# Replacements in a minibinder against a MaoC-like dehydratase

Target, a MaoC-like dehydratase from Actinomycetes (possibly one domain of it): MTAGSLIWSDLAVGDAFTSGGRTITEYDIVGFAGLTGDGSPVHLDQEFAAATEFGQRIAHGLLGLSYAHGLIMGSGLFRDCALAFLGISDWKFKAPIFIGDTIHVDYRISELRLRRSRDDQGIVTFDVDVCNQRSEVLQSGTKAILMRTLEEVGR

Starting binder, 85 residues: SEELKQFLEQVKQLVKQAAEEEAKGENPPKVAEMLKELAQMLEQARTMLKNITDATPAELADFRAQIQNLTVQYIMVRRAARLAQ

The binder initially met the target mainly through helix 3. Binder T71, V72, I75 and M76 lay on a hydrophobic surface around target L6, F17 and L77, while binder R78, R79 and R82 faced the acidic target residues D10 and D15. Binder R64 and Q68 rested on the strand surface around target T18, and E3 in helix 1 reached target S135.

All structures and binding outcomes here were predicted, and none was tested experimentally. Each design was built on the current lead and compared with it.

## Helix 3 and the helix 1 contact

The model indicated that V72->L strengthened the interface. In helix 3, valine had touched target M1 and L77, whereas leucine kept only L77, and binder R82 gained hydrogen bonds to target S9. The longer side chain may have seated the helix better. This design became the current lead.

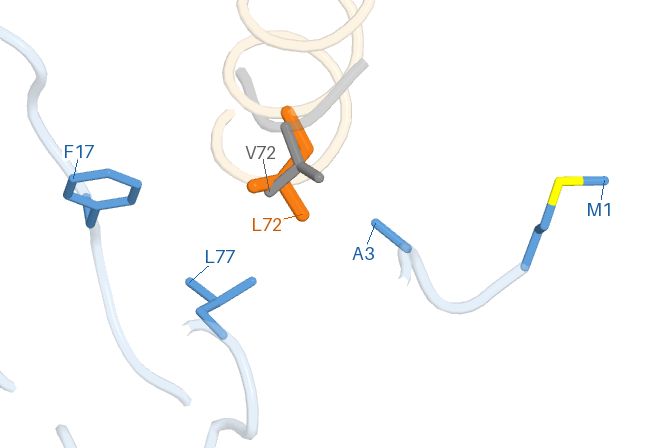
V72->L near target M1, A3, F17 and L77, with the old side chain gray, the new one orange and target residues blue. Only one of the repeated predictions is pictured each time, with dashes for its possible hydrogen bonds; the description keeps to bonds found in a majority of the models.

The E3->F + R64->F design's predicted engagement with the target faded. Binder F64 retained the arginine's packing on target T18 and H104, but F3 left target S135 for the surface around D106 and R108. The binder shifted and its Q68 lost hold of target F17 and T18, a loss the new aromatic contacts apparently did not offset.

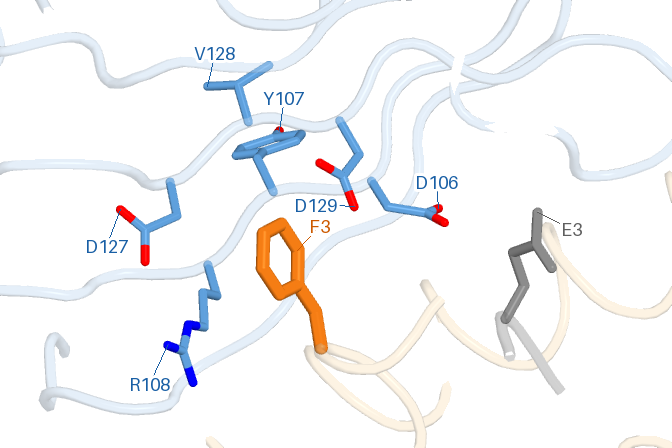
E3->F near target D106, Y107, R108 and D127 to D129, with the old binder laid onto the new pose.

Under E3->L + R82->G, predicted affinity went down. Leucine touched target S135 as glutamate had, but glycine gave up the arginine's hydrogen bonds to target S9 and salt bridge to D10. That loss was the likelier cause, although neither replacement was tested alone.

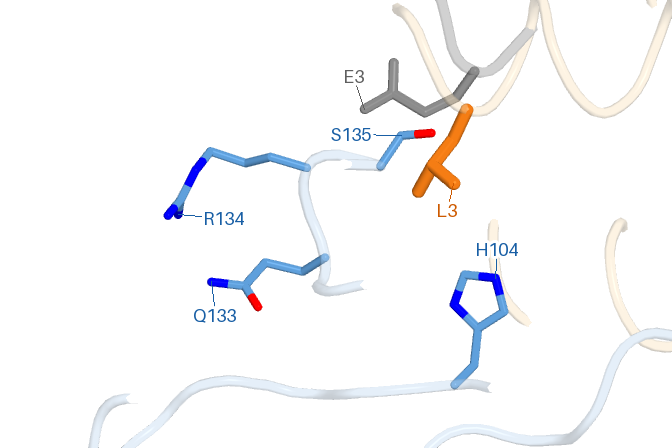
E3->L near target H104, Q133, R134 and S135.

N69->S in the binder left predicted binding about as it was. This helix 3 asparagine had only grazed target M1 and serine made no lasting contact, so little seemed to be at stake. The replacement was not kept.

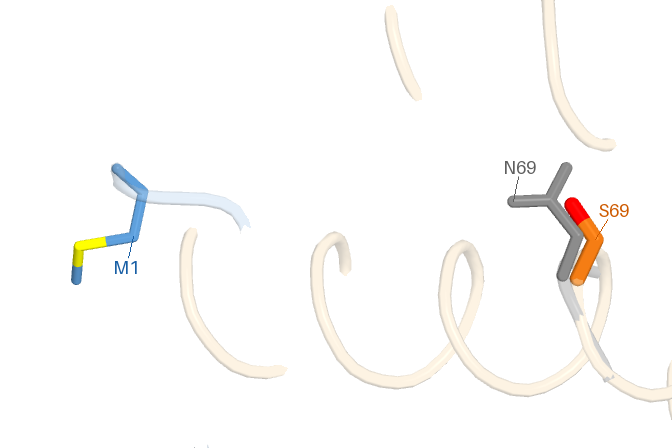
N69->S near target M1.

## The acidic patch and the F17 surface

By the model's reckoning, T71->I + R78->P made a far weaker binder than the current lead. Isoleucine packed on target F17, where threonine had only brushed A16. Proline, however, removed the arginine's salt bridge to target D15 and hydrogen bond to the D10 backbone, and the binder shifted. Proline may also have distorted helix 3.

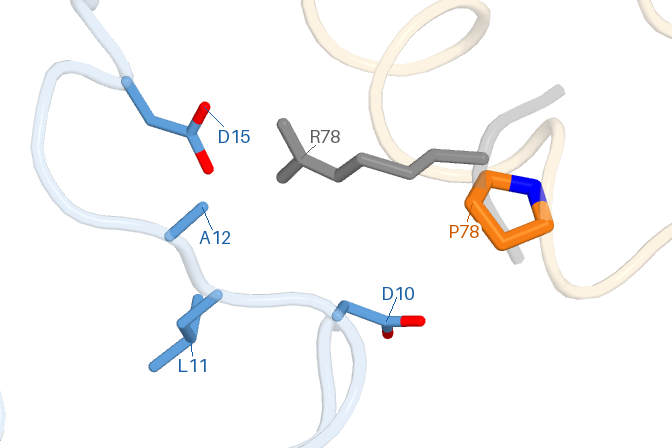
R78->P near target D10, L11, A12 and D15.

The model indicated that R78->I greatly weakened the interface, and no reliable binding arrangement emerged. Isoleucine fits a helix better than proline but likewise lacks a charge and side-chain hydrogen-bond donors. This single replacement suggested that the arginine's bonds to target D10 and D15 anchored the binder.

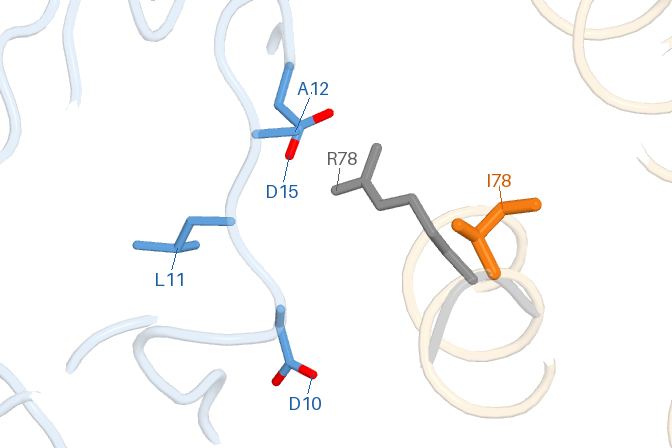
R78->I near target D10, L11, A12 and D15, with the variant laid onto the earlier design's pose.

The Q68->H design's engagement with the target likely diminished. Histidine preserved the hydrogen bond to the target T18 backbone but lost glutamine's packing on F17 and T18. The flexible amide seemingly fitted this strand better than a rigid ring.

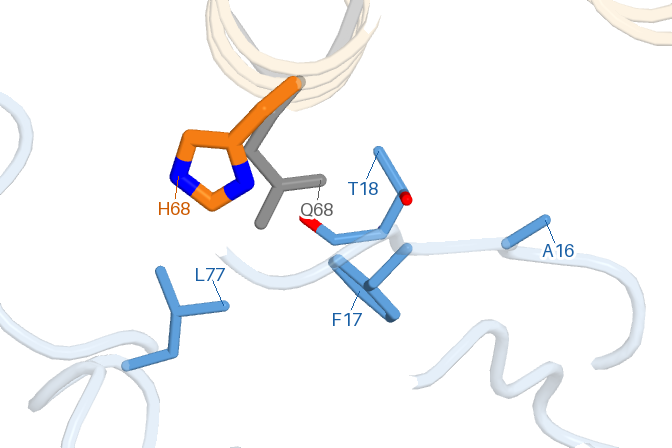
Q68->H near target A16, F17, T18 and L77.

Under Q6->S + Q68->W, predicted affinity fell sharply. Serine lost a marginal contact between helix 1 and target S135. Tryptophan spread across target F17, T18, S75 and L77 but gave up the T18 backbone hydrogen bond. Taken with histidine, this suggested that position 68 needed both packing and that bond, though Q6->S may have contributed.

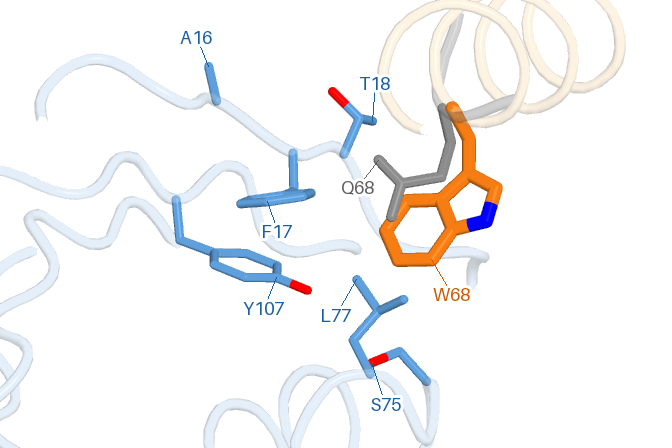
Q68->W near target A16, F17, T18, S75, L77 and Y107.

E3->Q + R79->L weakened predicted binding. Glutamine no longer reached target S135, and leucine traded the arginine's salt bridge to target D10 for packing on S9. The binder shifted, bringing helix 2 against target A16 and R108, but binder R82 also lost its bridge to D10. Leaving that aspartate unpaired was plausibly the main cost.

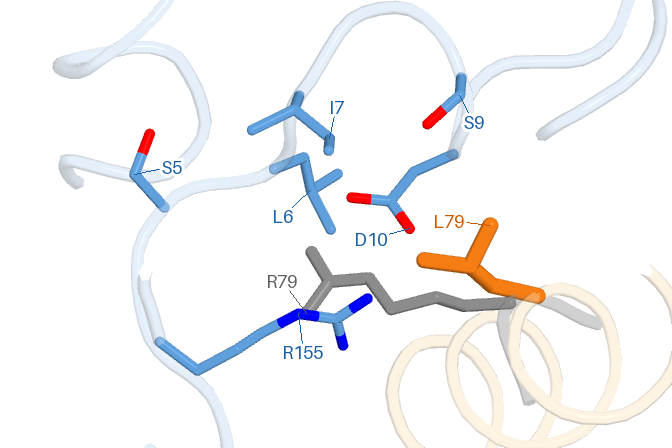
R79->L near target S5, L6, I7, S9, D10 and R155.

By the model's reckoning, L72->F gave a weaker binder than the current lead. Phenylalanine added target G4 and L6 to the existing L77 contact, but the binder moved. Since leucine had also outperformed valine, this hydrophobic spot appeared to prefer an intermediate size.

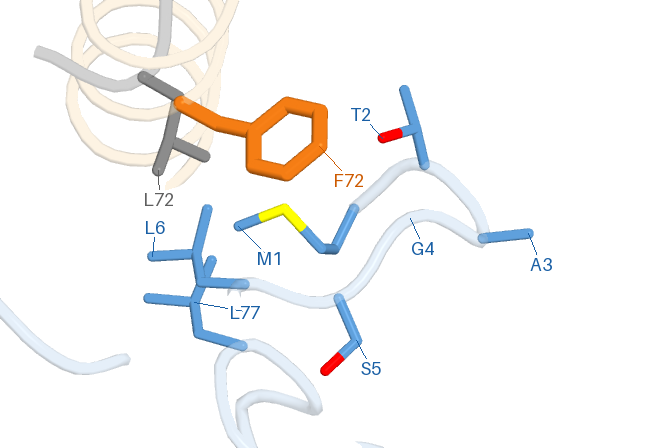
L72->F near target M1 to L6 and L77.

## The flanks and core of the interface

The model indicated that R64->E + Y74->F left interface strength about unchanged. Glutamate kept the packing on target T18 and H104 and added a hydrogen bond to H104, so positive charge seemed dispensable here. Phenylalanine skimmed target D15, where tyrosine had made no stable contact. Neither replacement was kept.

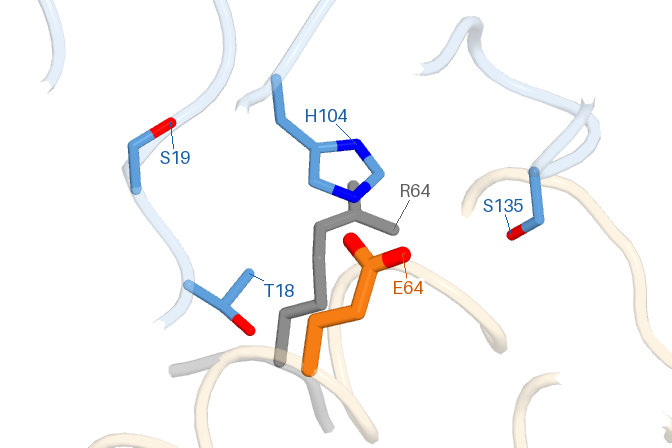
R64->E near target T18, S19, H104 and S135.

The E3->Q + P29->E design's predicted engagement with the target intensified greatly. Position 3 lost its contact with target S135, and position 29 in helix 2 stayed clear of the target throughout. Elsewhere in helix 2, binder E43 formed a salt bridge with target R108, and binder R46 packed on target A16 despite lying near the like-charged R108. The benefit was presumably indirect, perhaps through the shape or placement of helix 2. Both replacements were carried forward as the current lead.

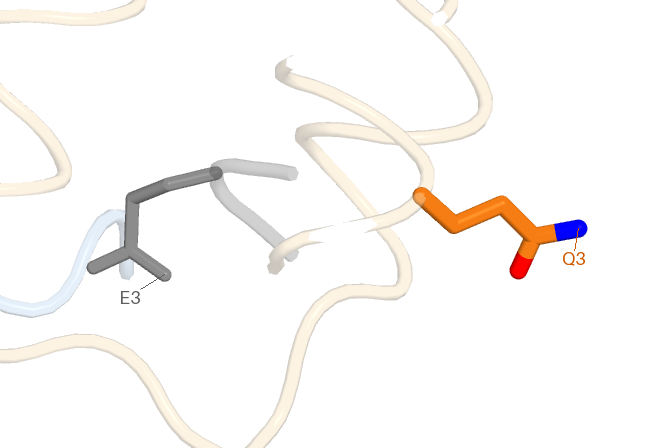
E3->Q, with the old binder laid onto the new pose and no target residue close enough to draw.

Under E29->P + L72->V, predicted affinity dropped steeply. Position 29 still made no contact, while valine kept target L77 but lost the F17 contact that leucine made in the current lead. The binder shifted, and its E43 and R46 left the target. Binder Q3 was still present, so it seemed insufficient alone to sustain the previous gain.

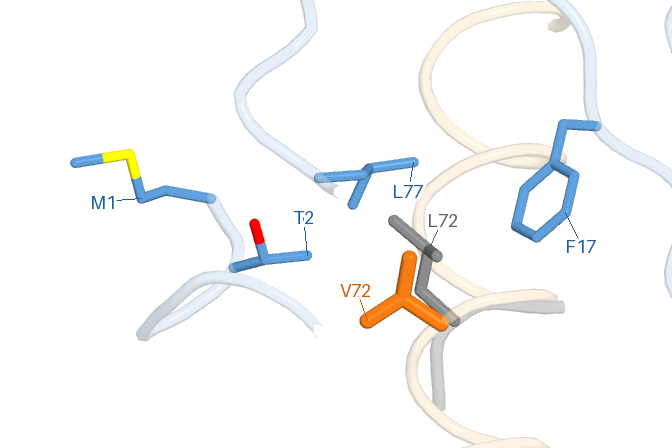
L72->V near target M1, T2, F17 and L77.

E43->R + I75->S greatly weakened predicted binding, and the model could not place the binder with confidence. Arginine put a positive charge where glutamate had paired with target R108, and serine removed the hydrophobic side chain that had rested on target F17. Either could have been responsible.

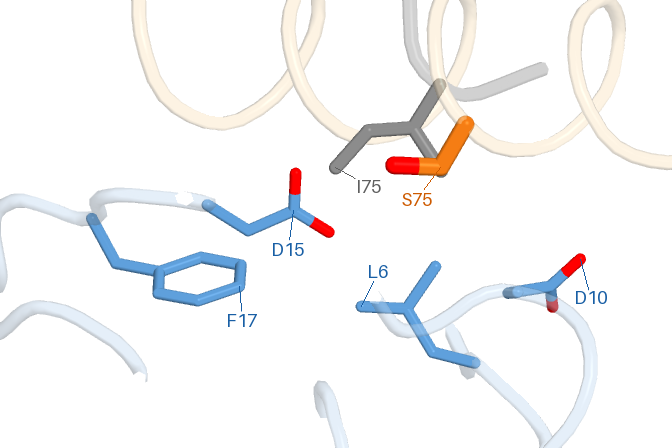
I75->S near target L6, D10, D15 and F17.

By the model's reckoning, R46->W + P57->N made about as good a binder as the current lead. Asparagine touched target Q133 as proline had. Tryptophan packed on target A16 and T18 and removed the like-charge pairing with R108, but the hydrogen bond to the A16 backbone and binder E43's salt bridge were lost. These effects may have cancelled, and the design was not kept.

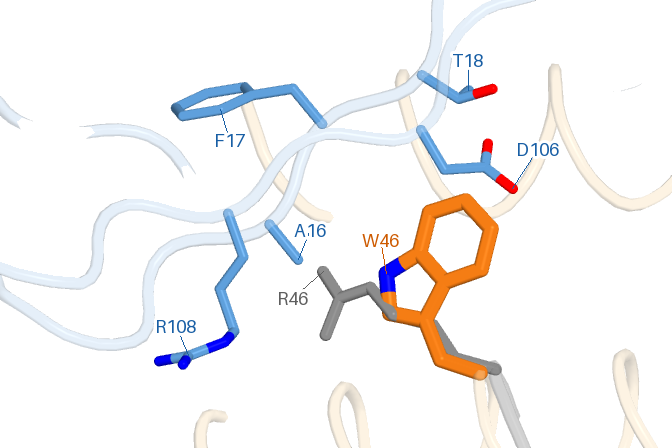
R46->W near target A16, F17, T18, D106 and R108.

The model indicated that Q73->M left the interface essentially intact. Neither side chain at this helix 3 position held a contact with the target, and a new contact between binder M76 and target M1 brought no evident benefit. The current lead stood.

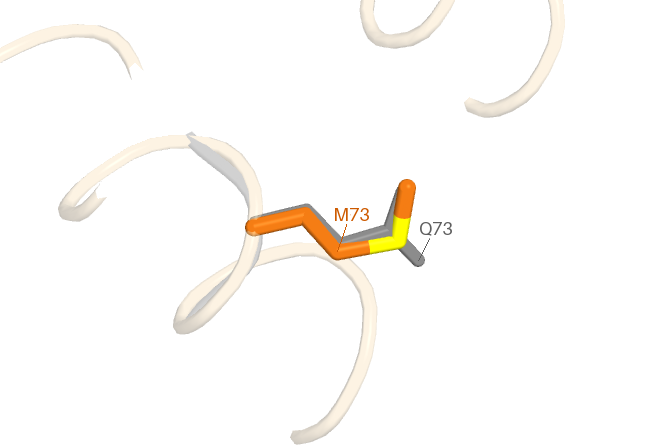
Q73->M, with no target residue close enough to draw.

The R64->H design's engagement with the target likely faded. Histidine still packed on target H104, but its hydrogen bond went to T18 instead of H104. Binder P57 and L60 also lost their contacts with target Q133 and R134. Since glutamate had been tolerated in an earlier pair, a flexible polar side chain may have mattered more than charge.

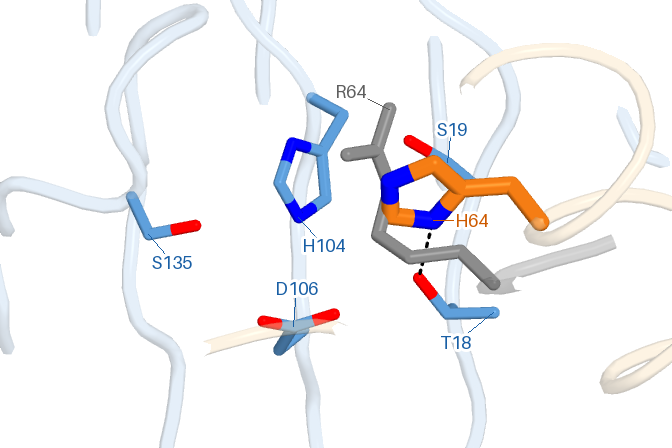
R64->H near target T18, S19, H104, D106 and S135.

Under P57->N, predicted affinity held roughly steady. Asparagine preserved proline's packing on target Q133, although binder L60 lost contact with target R134. This neutral result implied that R46->W had also been roughly neutral in the earlier pair. The replacement was not kept.

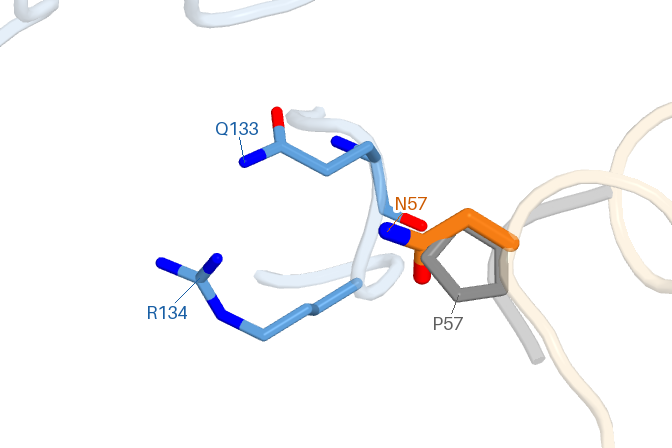
P57->N near target Q133 and R134.

M76->Q + R79->N weakened predicted binding. Glutamine lost methionine's packing on target A3 and only brushed M1 and T2. Asparagine replaced the salt bridge to target D10 with a hydrogen bond, and binder R82 lost its own D10 bridge and its packing on S9. As with R79->L, losing the charge at position 79 coincided with a loosened neighbor, although M76->Q may have shared the cost.

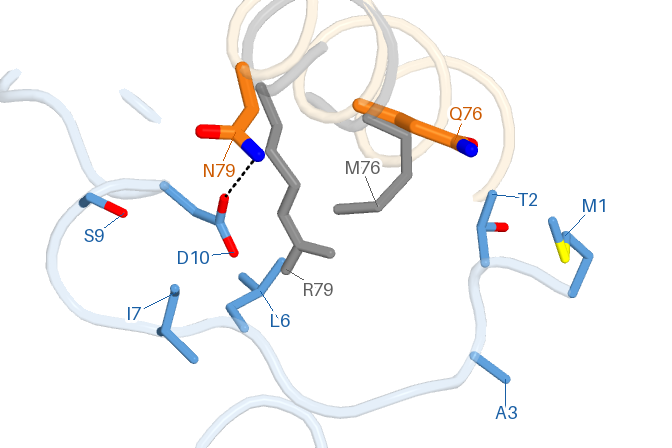
M76->Q + R79->N near target M1, T2, A3, L6, I7, S9 and D10.

## What the target wants from a binder

The best design carried E3->Q + P29->E + V72->L and had a confidently modelled interface, predicted to be far better than the starting one.

Final binder: SEQLKQFLEQVKQLVKQAAEEEAKGENPEKVAEMLKELAQMLEQARTMLKNITDATPAELADFRAQIQNLTLQYIMVRRAARLAQ

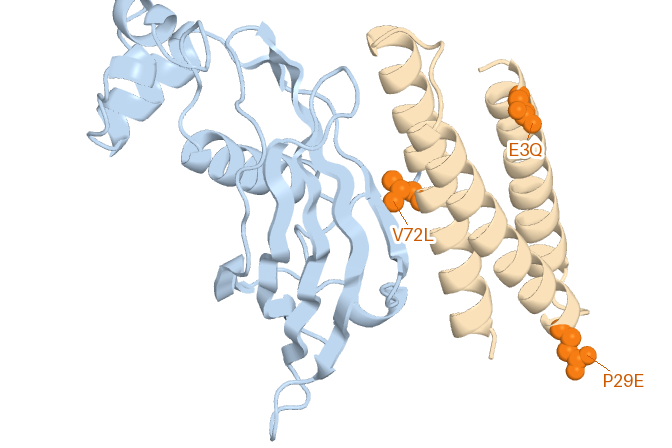
The final complex, with the target pale blue, the binder pale orange and side chains that differ from the start as orange spheres.

The predictions favored arginines on helix 3 facing target D10 and D15. The evidence was clearest for binder R78, while R79 and R82 were supported only by paired replacements. Beside them, the target F17 and L77 surface favored medium-sized aliphatic side chains: leucine at binder position 72 and, less certainly, isoleucine at 75. Glutamine suited position 68 by combining packing with a hydrogen bond to the target T18 backbone, and position 64 appeared to suit a flexible polar residue reaching target H104.

Binder Q3 and E29 were favored together without touching the target. The accompanying helix 2 contacts with target A16 and R108 appeared adjustable, and binder positions 57, 69 and 73 tolerated the replacements tried. The predictions argued against uncharged residues opposite the acidic patch, rings at binder positions 64, 68 and 72, and added contacts that came at the expense of the existing polar anchors.